How does a small helical protein grip a surface that is mostly charged and polar? Our site, on 5-carboxymethyl-2-hydroxymuconate Delta-isomerase from Pseudomonadota, is helical and rich in acidic side chains, with an arginine and a few nonpolar groups among them. A binder has to accommodate those charges while finding something to pack against.

Here is the target: MPHFIVEYSGNLHHRLDFQPLFKELHEYVVSTGAFPLGGVRSRAIRCDDFRVADGRSDFAFINLTLKIGHGRDMTLKQQVADQVFEILCRWMEPITNESYCQISFEMTELDPVLKYNKNNIHALFKSN

And here is our starting minibinder, 63 residues long: DAELERRLNRLIRMVKQMAPGEGQEEFEALARRVREALATDQAEAARLFAELRQIFLSIARQQ

Structure prediction before any mutation:
Amino acid sequence: MPHFIVEYSGNLHHRLDFQPLFKELHEYVVSTGAFPLGGVRSRAIRCDDFRVADGRSDFAFINLTLKIGHGRDMTLKQQVADQVFEILCRWMEPITNESYCQISFEMTELDPVLKYNKNNIHALFKSN
Amino acid sequence: DAELERRLNRLIRMVKQMAPGEGQEEFEALARRVREALATDQAEAARLFAELRQIFLSIARQQ
């Protein structure tokens, strides 16, 4: 059950289209064979109260967190993290070519025990 | 090929936007080798590009 979670400074709001990013991220992780499509979800959170560096109003940030289930192989996690960061940077290039923006990414794991999921979407994407 | 050259140019632009630090001289030297190989040996260009990509990601992890 991977979650892609974007947090971004509100001064980017009218310059970003998240649907192409989310589509590419979902297609990529599914292509690994480790993440069924019906379990992938993404969201973007606009941060209107923010400060970057010394507070110049033209500074922006965007952070992506990928939350995955615990216990995946480290080689797979490294491959996914590397590719996700590269996708994010490429998608942000129109912004960073014209303005100043911090881009960051991290991968986290859900609790190995205290995680719960009830998901009636999975059955719609059964692969044969 | 044209796709590999576009990817090379993108990585070069991204590294230019990063803070100075460890690995940038190595990146720049290898980037020149990739560009030279694009003209003469596509298989070698692809092998060197895979190496270049790893240096880029190493730089990004250290920022």
């Amino acid at each position: 059950m991977p979650h892609f979670i974007v947090e971004y400074s509100g001064n980017l709001h009218h310059r970003l289209d998240f649907q192409p990013l989310f589509k590419e991220l979902h297609e990529y992780v599914v292509s690994t064979g480790a993440f069924p499509l019906g379990g992938v979800r993404s969201r973007a959170i606009r941060c209107d109260d923010f400060r970057v560096a010394d507070g110049r109003s033209d500074f922006a940030f965007i952070n992506l967190t990928l939350k995955i289930g615990h216990g995946r192989d480290m080689t797979l996690k490294q491959q996914v993290a590397d590719q996700v960061f590269e996708i994010l940077c490429r998608w942000m290039e129109p912004i960073t070519n014209e303005s100043y923006c911090q881009i960051s990414f991290e991968m986290t794991e859900l609790d190995p025990v205290l995680k719960y999921n009830k998901n009636n979407i999975h059955a719609l994407f059964k692969s044969n | 090929d044209a796709e590999l050259e576009r990817r090379l140019n993108r990585l070069i632009r991204m590294v230019k936007q990063m803070a100075p630090g460890e690995g940038q001289e190595e990146f720049e030297a290898l980037a020149r080798r990739v560009r030279e190989a694009l003209a003469t040996d596509q298989a070698e260009a692809a092998r060197l590009f895979a190496e270049l990509r790893q240096i880029f990601l190493s730089i990004a992890r250290q920022q």

Every structure and outcome we will discuss is computed, and none is a laboratory measurement.

At the start, the binder's first helix lies against the target's Cys89, Arg90, Glu93, Thr96 and Asn97, while its third helix meets Asp82, Gln83, Phe85 and Glu86. Each design makes one replacement in the best sequence so far, which we will call the template, and is judged against it.

## Design 1: position 10

Changing arginine 10 to lysine, in the binder's first helix, is predicted to disfavor binding. Arg10 forms a salt bridge with the target's Glu93 and packs against its Arg90, despite their like charges. Lysine yields no reliable model of the complex, so we can only infer that positive charge alone is not enough here.

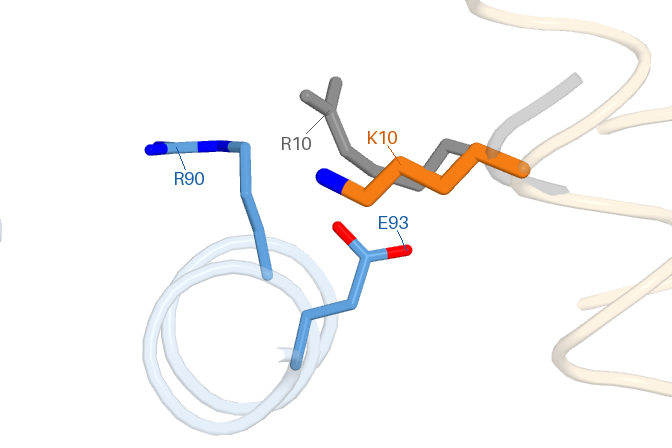
Arginine 10 to lysine near Arg90 and Glu93, with the old side chain in gray, the new one in orange and the target's residues in blue. In every panel, a dashed line is a polar contact in that particular model; the text goes by what most predictions agree on, which may be fewer bonds.

## Design 2: position 14

Replacing methionine 14 with tryptophan produces far tighter predicted binding than the template. Met14, in the first helix, rests on the target's Cys89 and Arg90. Tryptophan keeps those contacts, extends across Glu86 and Glu93, and hydrogen bonds to Glu93. Its indole seems well suited to this patch, offering a broad face for the carbon portions of charged side chains and an NH for a carboxylate. The binder's Gln17 loses a hydrogen bond to the backbone of the target's Thr96, apparently an affordable price. This becomes the template.

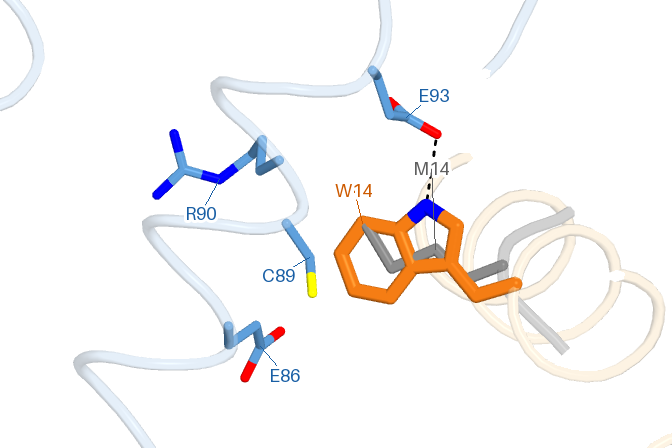
Methionine 14 to tryptophan, with the target's Glu86, Cys89, Arg90 and Glu93.

## Design 3: position 10

The arginine 10 to phenylalanine variant, built from that new template, is expected to be much the weaker binder. Arg10 now packs on both the target's Arg90 and Glu93, and keeps its salt bridge to the latter. Phenylalanine cannot form that bridge, which may be part of the problem, but its placement is too uncertain to read contacts from.

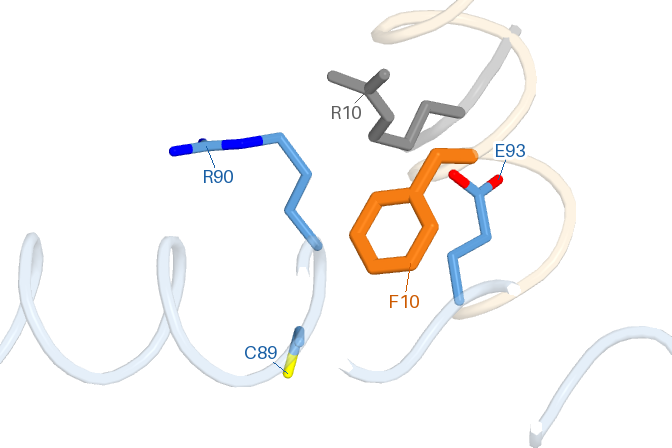
Arginine 10 to phenylalanine, with the target's Cys89, Arg90 and Glu93.

## Design 4: position 10

With arginine 10 to leucine, the modelled association seems to deteriorate. Leucine still touches the target's Glu93, but gives up the salt bridge and the contact with Arg90. The binder's Trp14 also stops packing on Glu86 and Glu93, suggesting that position 10 influences how its neighbor one turn along is seated.

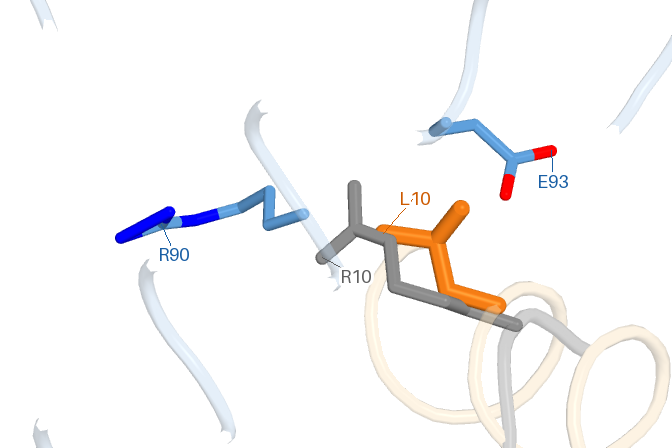
Arginine 10 to leucine, beside the target's Arg90 and Glu93.

## Design 5: position 57

Moving to the third helix, leucine 57 to phenylalanine favors binding in the prediction. Leu57 packs only on the target's Asp82, whereas phenylalanine also reaches Phe85 and Glu86. The likely benefit is that a larger, flatter side chain covers more of the target helix and meets its aromatic ring. We carry Phe57 forward alongside Trp14.

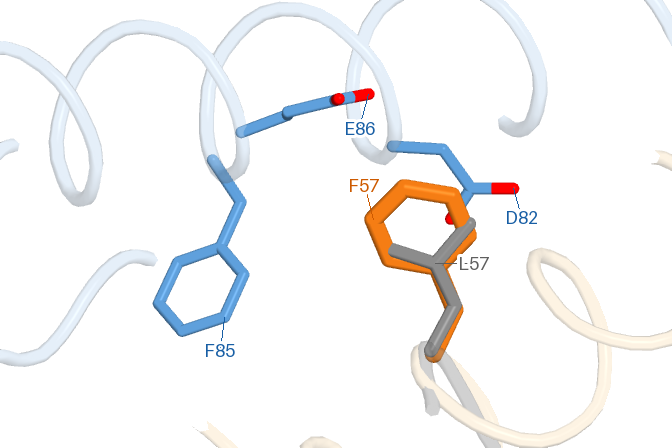
Leucine 57 to phenylalanine, with the target's Asp82, Phe85 and Glu86.

## Design 6: position 50

Alanine 50 to proline produces roughly equivalent computed binding. Neither residue, here in the third helix, makes steady contact with the target. Proline usually strains a helix, so an unchanged outcome should not be taken as reassurance about folding. The template keeps alanine.

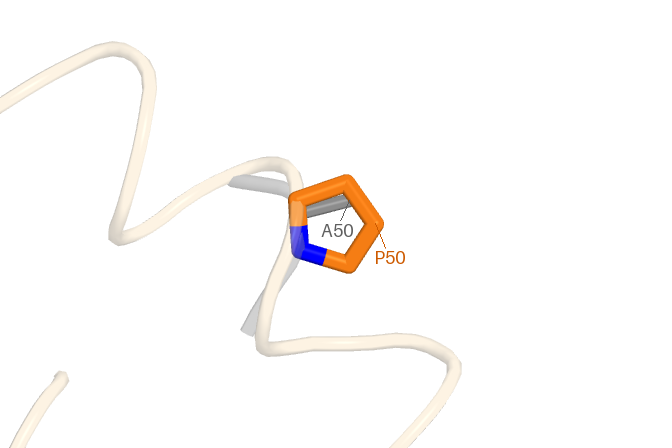
Alanine 50 to proline, with no target residue near enough to draw.

## Design 7: position 54

The glutamine 54 to lysine variant is predicted to be neither stronger nor weaker than the template. Gln54, in the third helix, only grazes the target's Gln78 and Asp82, and lysine makes no lasting contact. Placing a positive charge near an acid evidently does not guarantee a salt bridge. Glutamine stays.

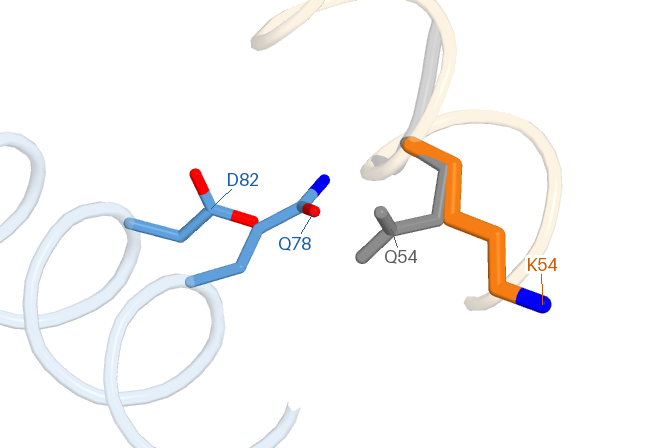
Glutamine 54 to lysine, near the target's Gln78 and Asp82.

## Design 8: position 10

With arginine 10 to aspartate, the predicted association weakens. Reversing the charge swaps the partners: aspartate forms a salt bridge with the target's Arg90, but now sits near the like charge of Glu93. Arginine's packing on both residues is also lost, and the new bridge apparently cannot compensate.

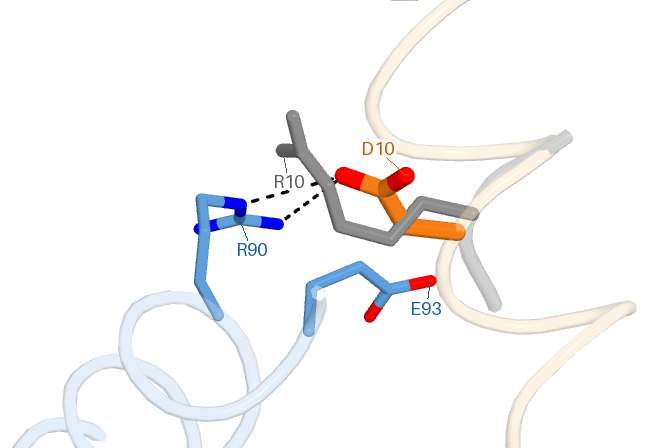
Arginine 10 to aspartate, with the target's Arg90 and Glu93.

## Design 9: position 10

Arginine 10 to lysine, this time with Trp14 and Phe57 in place, is predicted to disfavor binding. Now we have contacts to examine. Lysine packs on the target's Glu93 without forming the salt bridge, and remains near the positive Arg90 without packing on it. Arginine's reach and flat guanidinium group probably let it engage both residues in a way that none of these substitutes can.

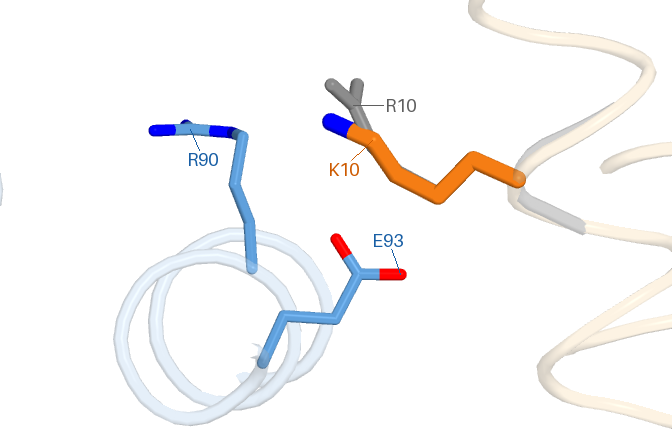
Arginine 10 to lysine in the later template, beside the target's Arg90 and Glu93.

## Design 10: position 14

Taking tryptophan 14 back to methionine produces far looser modelled binding. Methionine touches only the target's Cys89, giving up the packing on Glu86, Arg90 and Glu93 and the hydrogen bond to Glu93. The binder's Gln17 recovers its bond to the Thr96 backbone, but that seems a poor exchange for the indole. Tryptophan stays.

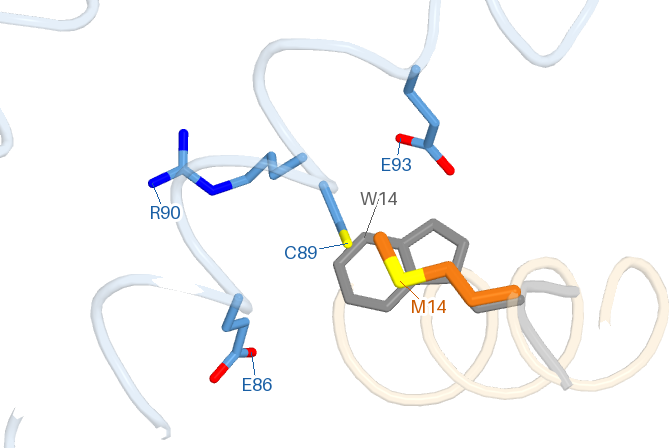
Tryptophan 14 to methionine, with the target's Glu86, Cys89, Arg90 and Glu93.

## Design 11: position 11

The leucine 11 to phenylalanine variant is expected to be a stronger binder than the template. Leu11, in the first helix, has no steady contact with the target, while phenylalanine packs on its Glu86. The longer side chain plausibly closes a gap, meeting the carbon stem of the glutamate. Phe11 joins the template.

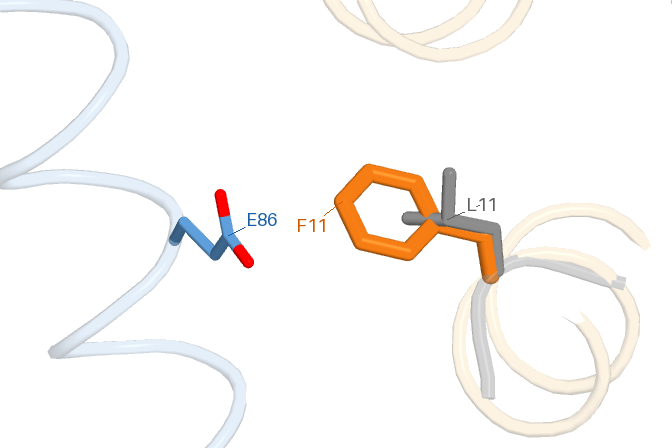
Leucine 11 to phenylalanine, next to the target's Glu86.

## Design 12: position 2

With alanine 2 to proline, the computed association seems to hold. This is the very beginning of the first helix, where proline is generally tolerated, and neither residue engages the target. The template is unchanged.

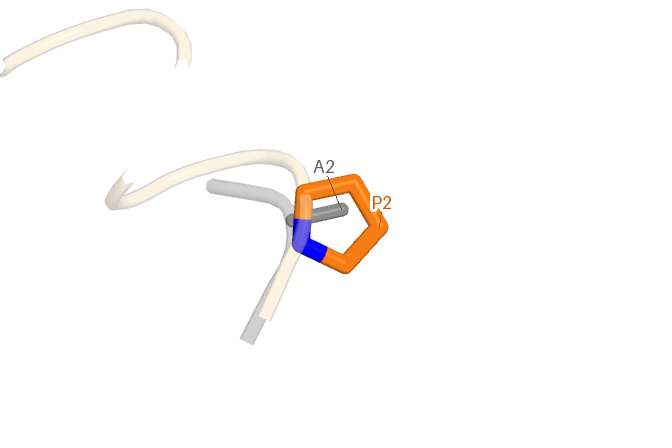
Alanine 2 to proline, with no target residue within drawing range.

## Design 13: position 42

Glutamine 42 to glycine has an essentially neutral influence on predicted binding. This third-helix position has no steady contact with the target before or after, so removing the side chain takes nothing from the interface. We keep glutamine.

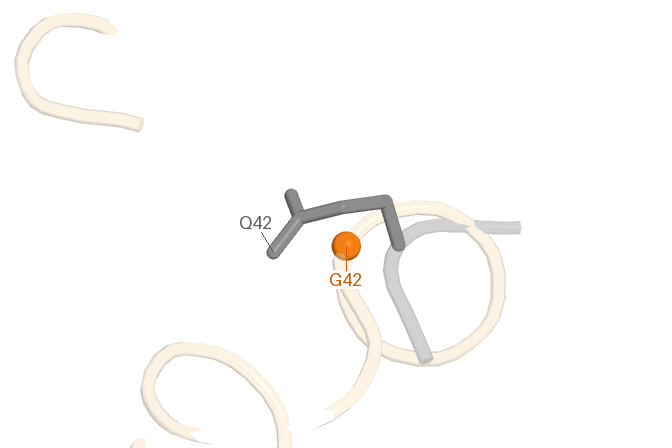
Glutamine 42 to glycine, where no target residue is close enough to show.

## Design 14: position 14

Tryptophan 14 to histidine produces looser predicted binding than the template. The smaller ring packs on the target's Cys89 and Glu93, but misses Glu86 and Arg90 and makes no hydrogen bond to Glu93. The binder's Gln17 gains packing and hydrogen bonds with the target's Thr96, including its backbone, yet these again fail to make up the difference. An aromatic ring alone seems insufficient without the span of the indole.

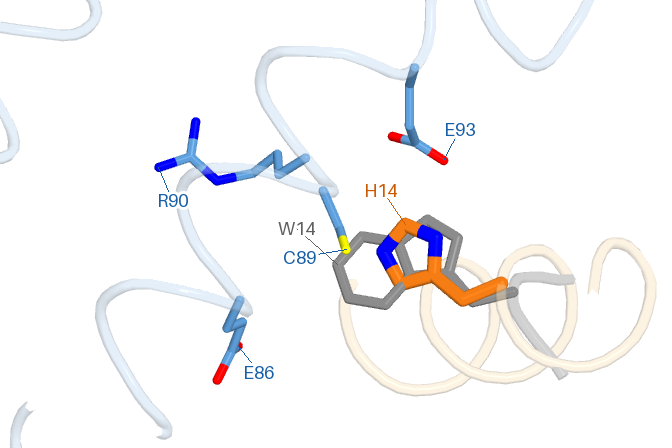
Tryptophan 14 to histidine, with the target's Glu86, Cys89, Arg90 and Glu93.

## Design 15: position 7

The arginine 7 to isoleucine variant is modelled as the weaker binder. In the template, Arg7 reaches from the first helix to form a salt bridge with the target's Glu86. Isoleucine, short and uncharged, makes no steady contact. Since Phe11, Trp14 and Phe57 all pack on that glutamate, a partner for its charge may be particularly useful.

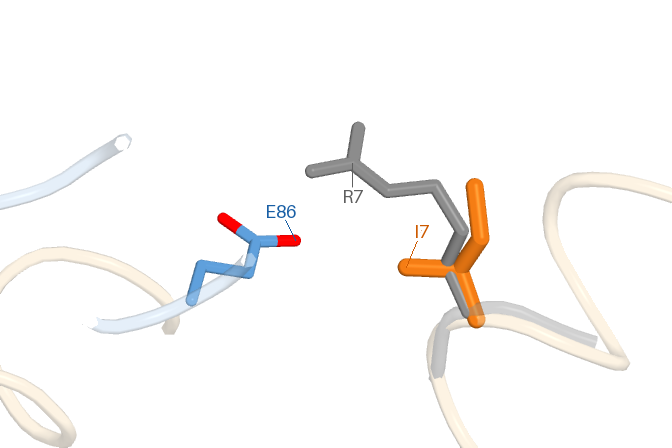
Arginine 7 to isoleucine, near the target's Glu86.

## Design 16: position 60

With alanine 60 to leucine, the predicted association deteriorates sharply. Both residues pack on the target's Phe85 from the third helix, but with leucine present, the binder's Phe56 loses its own contact with that ring. The likely explanation is crowding: a methyl group fits, while a larger side chain holds the helices apart.

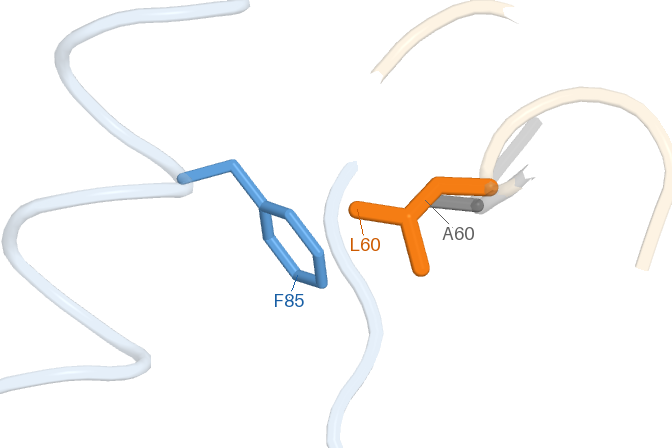
Alanine 60 to leucine, against the target's Phe85.

## Design 17: position 56

Phenylalanine 56 to lysine, within the binding face of the third helix, strongly disfavors binding in the prediction. Phe56 packs on the target's Phe85, and the lysine variant settles into no trustworthy arrangement. We can infer that a flexible, charged chain is a poor substitute at this nonpolar contact, even with acids nearby.

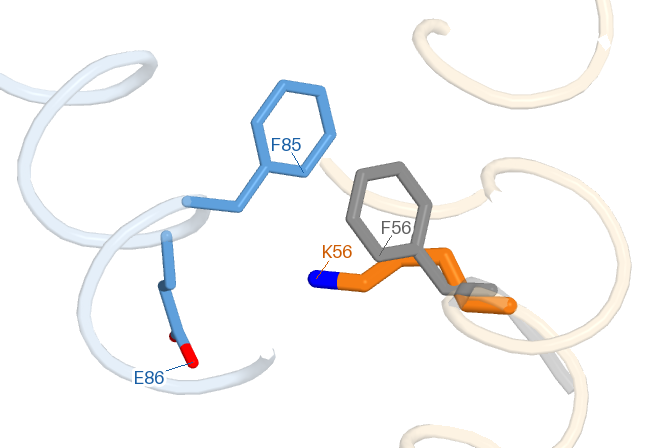
Phenylalanine 56 to lysine, with the target's Phe85 and Glu86.

## Design 18: position 57

Phenylalanine 57 to glutamate produces far looser predicted binding. Phe57 lies across the target's Asp82, Phe85 and Glu86, whereas the glutamate variant cannot be placed with confidence. It would presumably remove the aromatic packing and bring a negative charge between acidic residues. The template keeps phenylalanine.

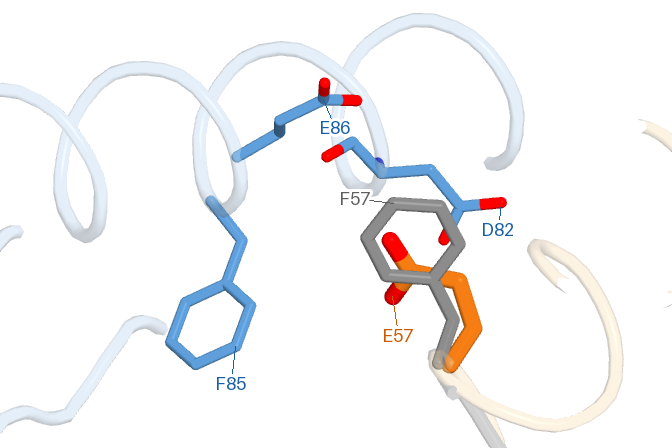
Phenylalanine 57 to glutamate, overlaid on the template's pose, with the target's Asp82, Phe85 and Glu86.

## What this target asks of a binder

The best overall is design 11, which combines leucine 11 to phenylalanine, methionine 14 to tryptophan and leucine 57 to phenylalanine. Its interface is modelled with confidence, and it is predicted to bind far better than our starting point.

Here is its sequence: DAELERRLNRFIRWVKQMAPGEGQEEFEALARRVREALATDQAEAARLFAELRQIFFSIARQQ

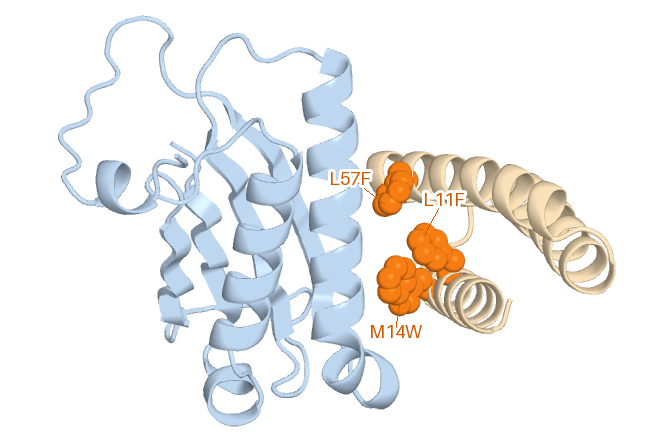
The whole final complex, with the target in pale blue, the binder in pale orange and the side chains that differ from the start as orange spheres.

For all the charge on this site, the predictions favor broad aromatic side chains on the binder. Tryptophan at 14 brings the largest gain, spanning the target's Glu86, Cys89, Arg90 and Glu93. Phenylalanine at 11 adds packing on Glu86, and phenylalanines at 56 and 57 meet Phe85, beside a small alanine at 60.

Around this packing, the predictions favor the binder's Arg7 paired with Glu86 and its Arg10 with Glu93. The model also shows salt bridges from the binder's Arg13, Arg53 and Arg61 to Glu93, Glu86 and Asp82, respectively, and hydrogen bonds from Gln17 to Asn97 and Arg53 to Gln83, although no replacement tests these positions. The replacements at 2, 42, 50 and 54 make little difference.

What the predictions advise against is giving up arginine at 7 or 10, shrinking the side chain at 14, adding bulk at 60, or trading the rings at 56 and 57 for charged groups.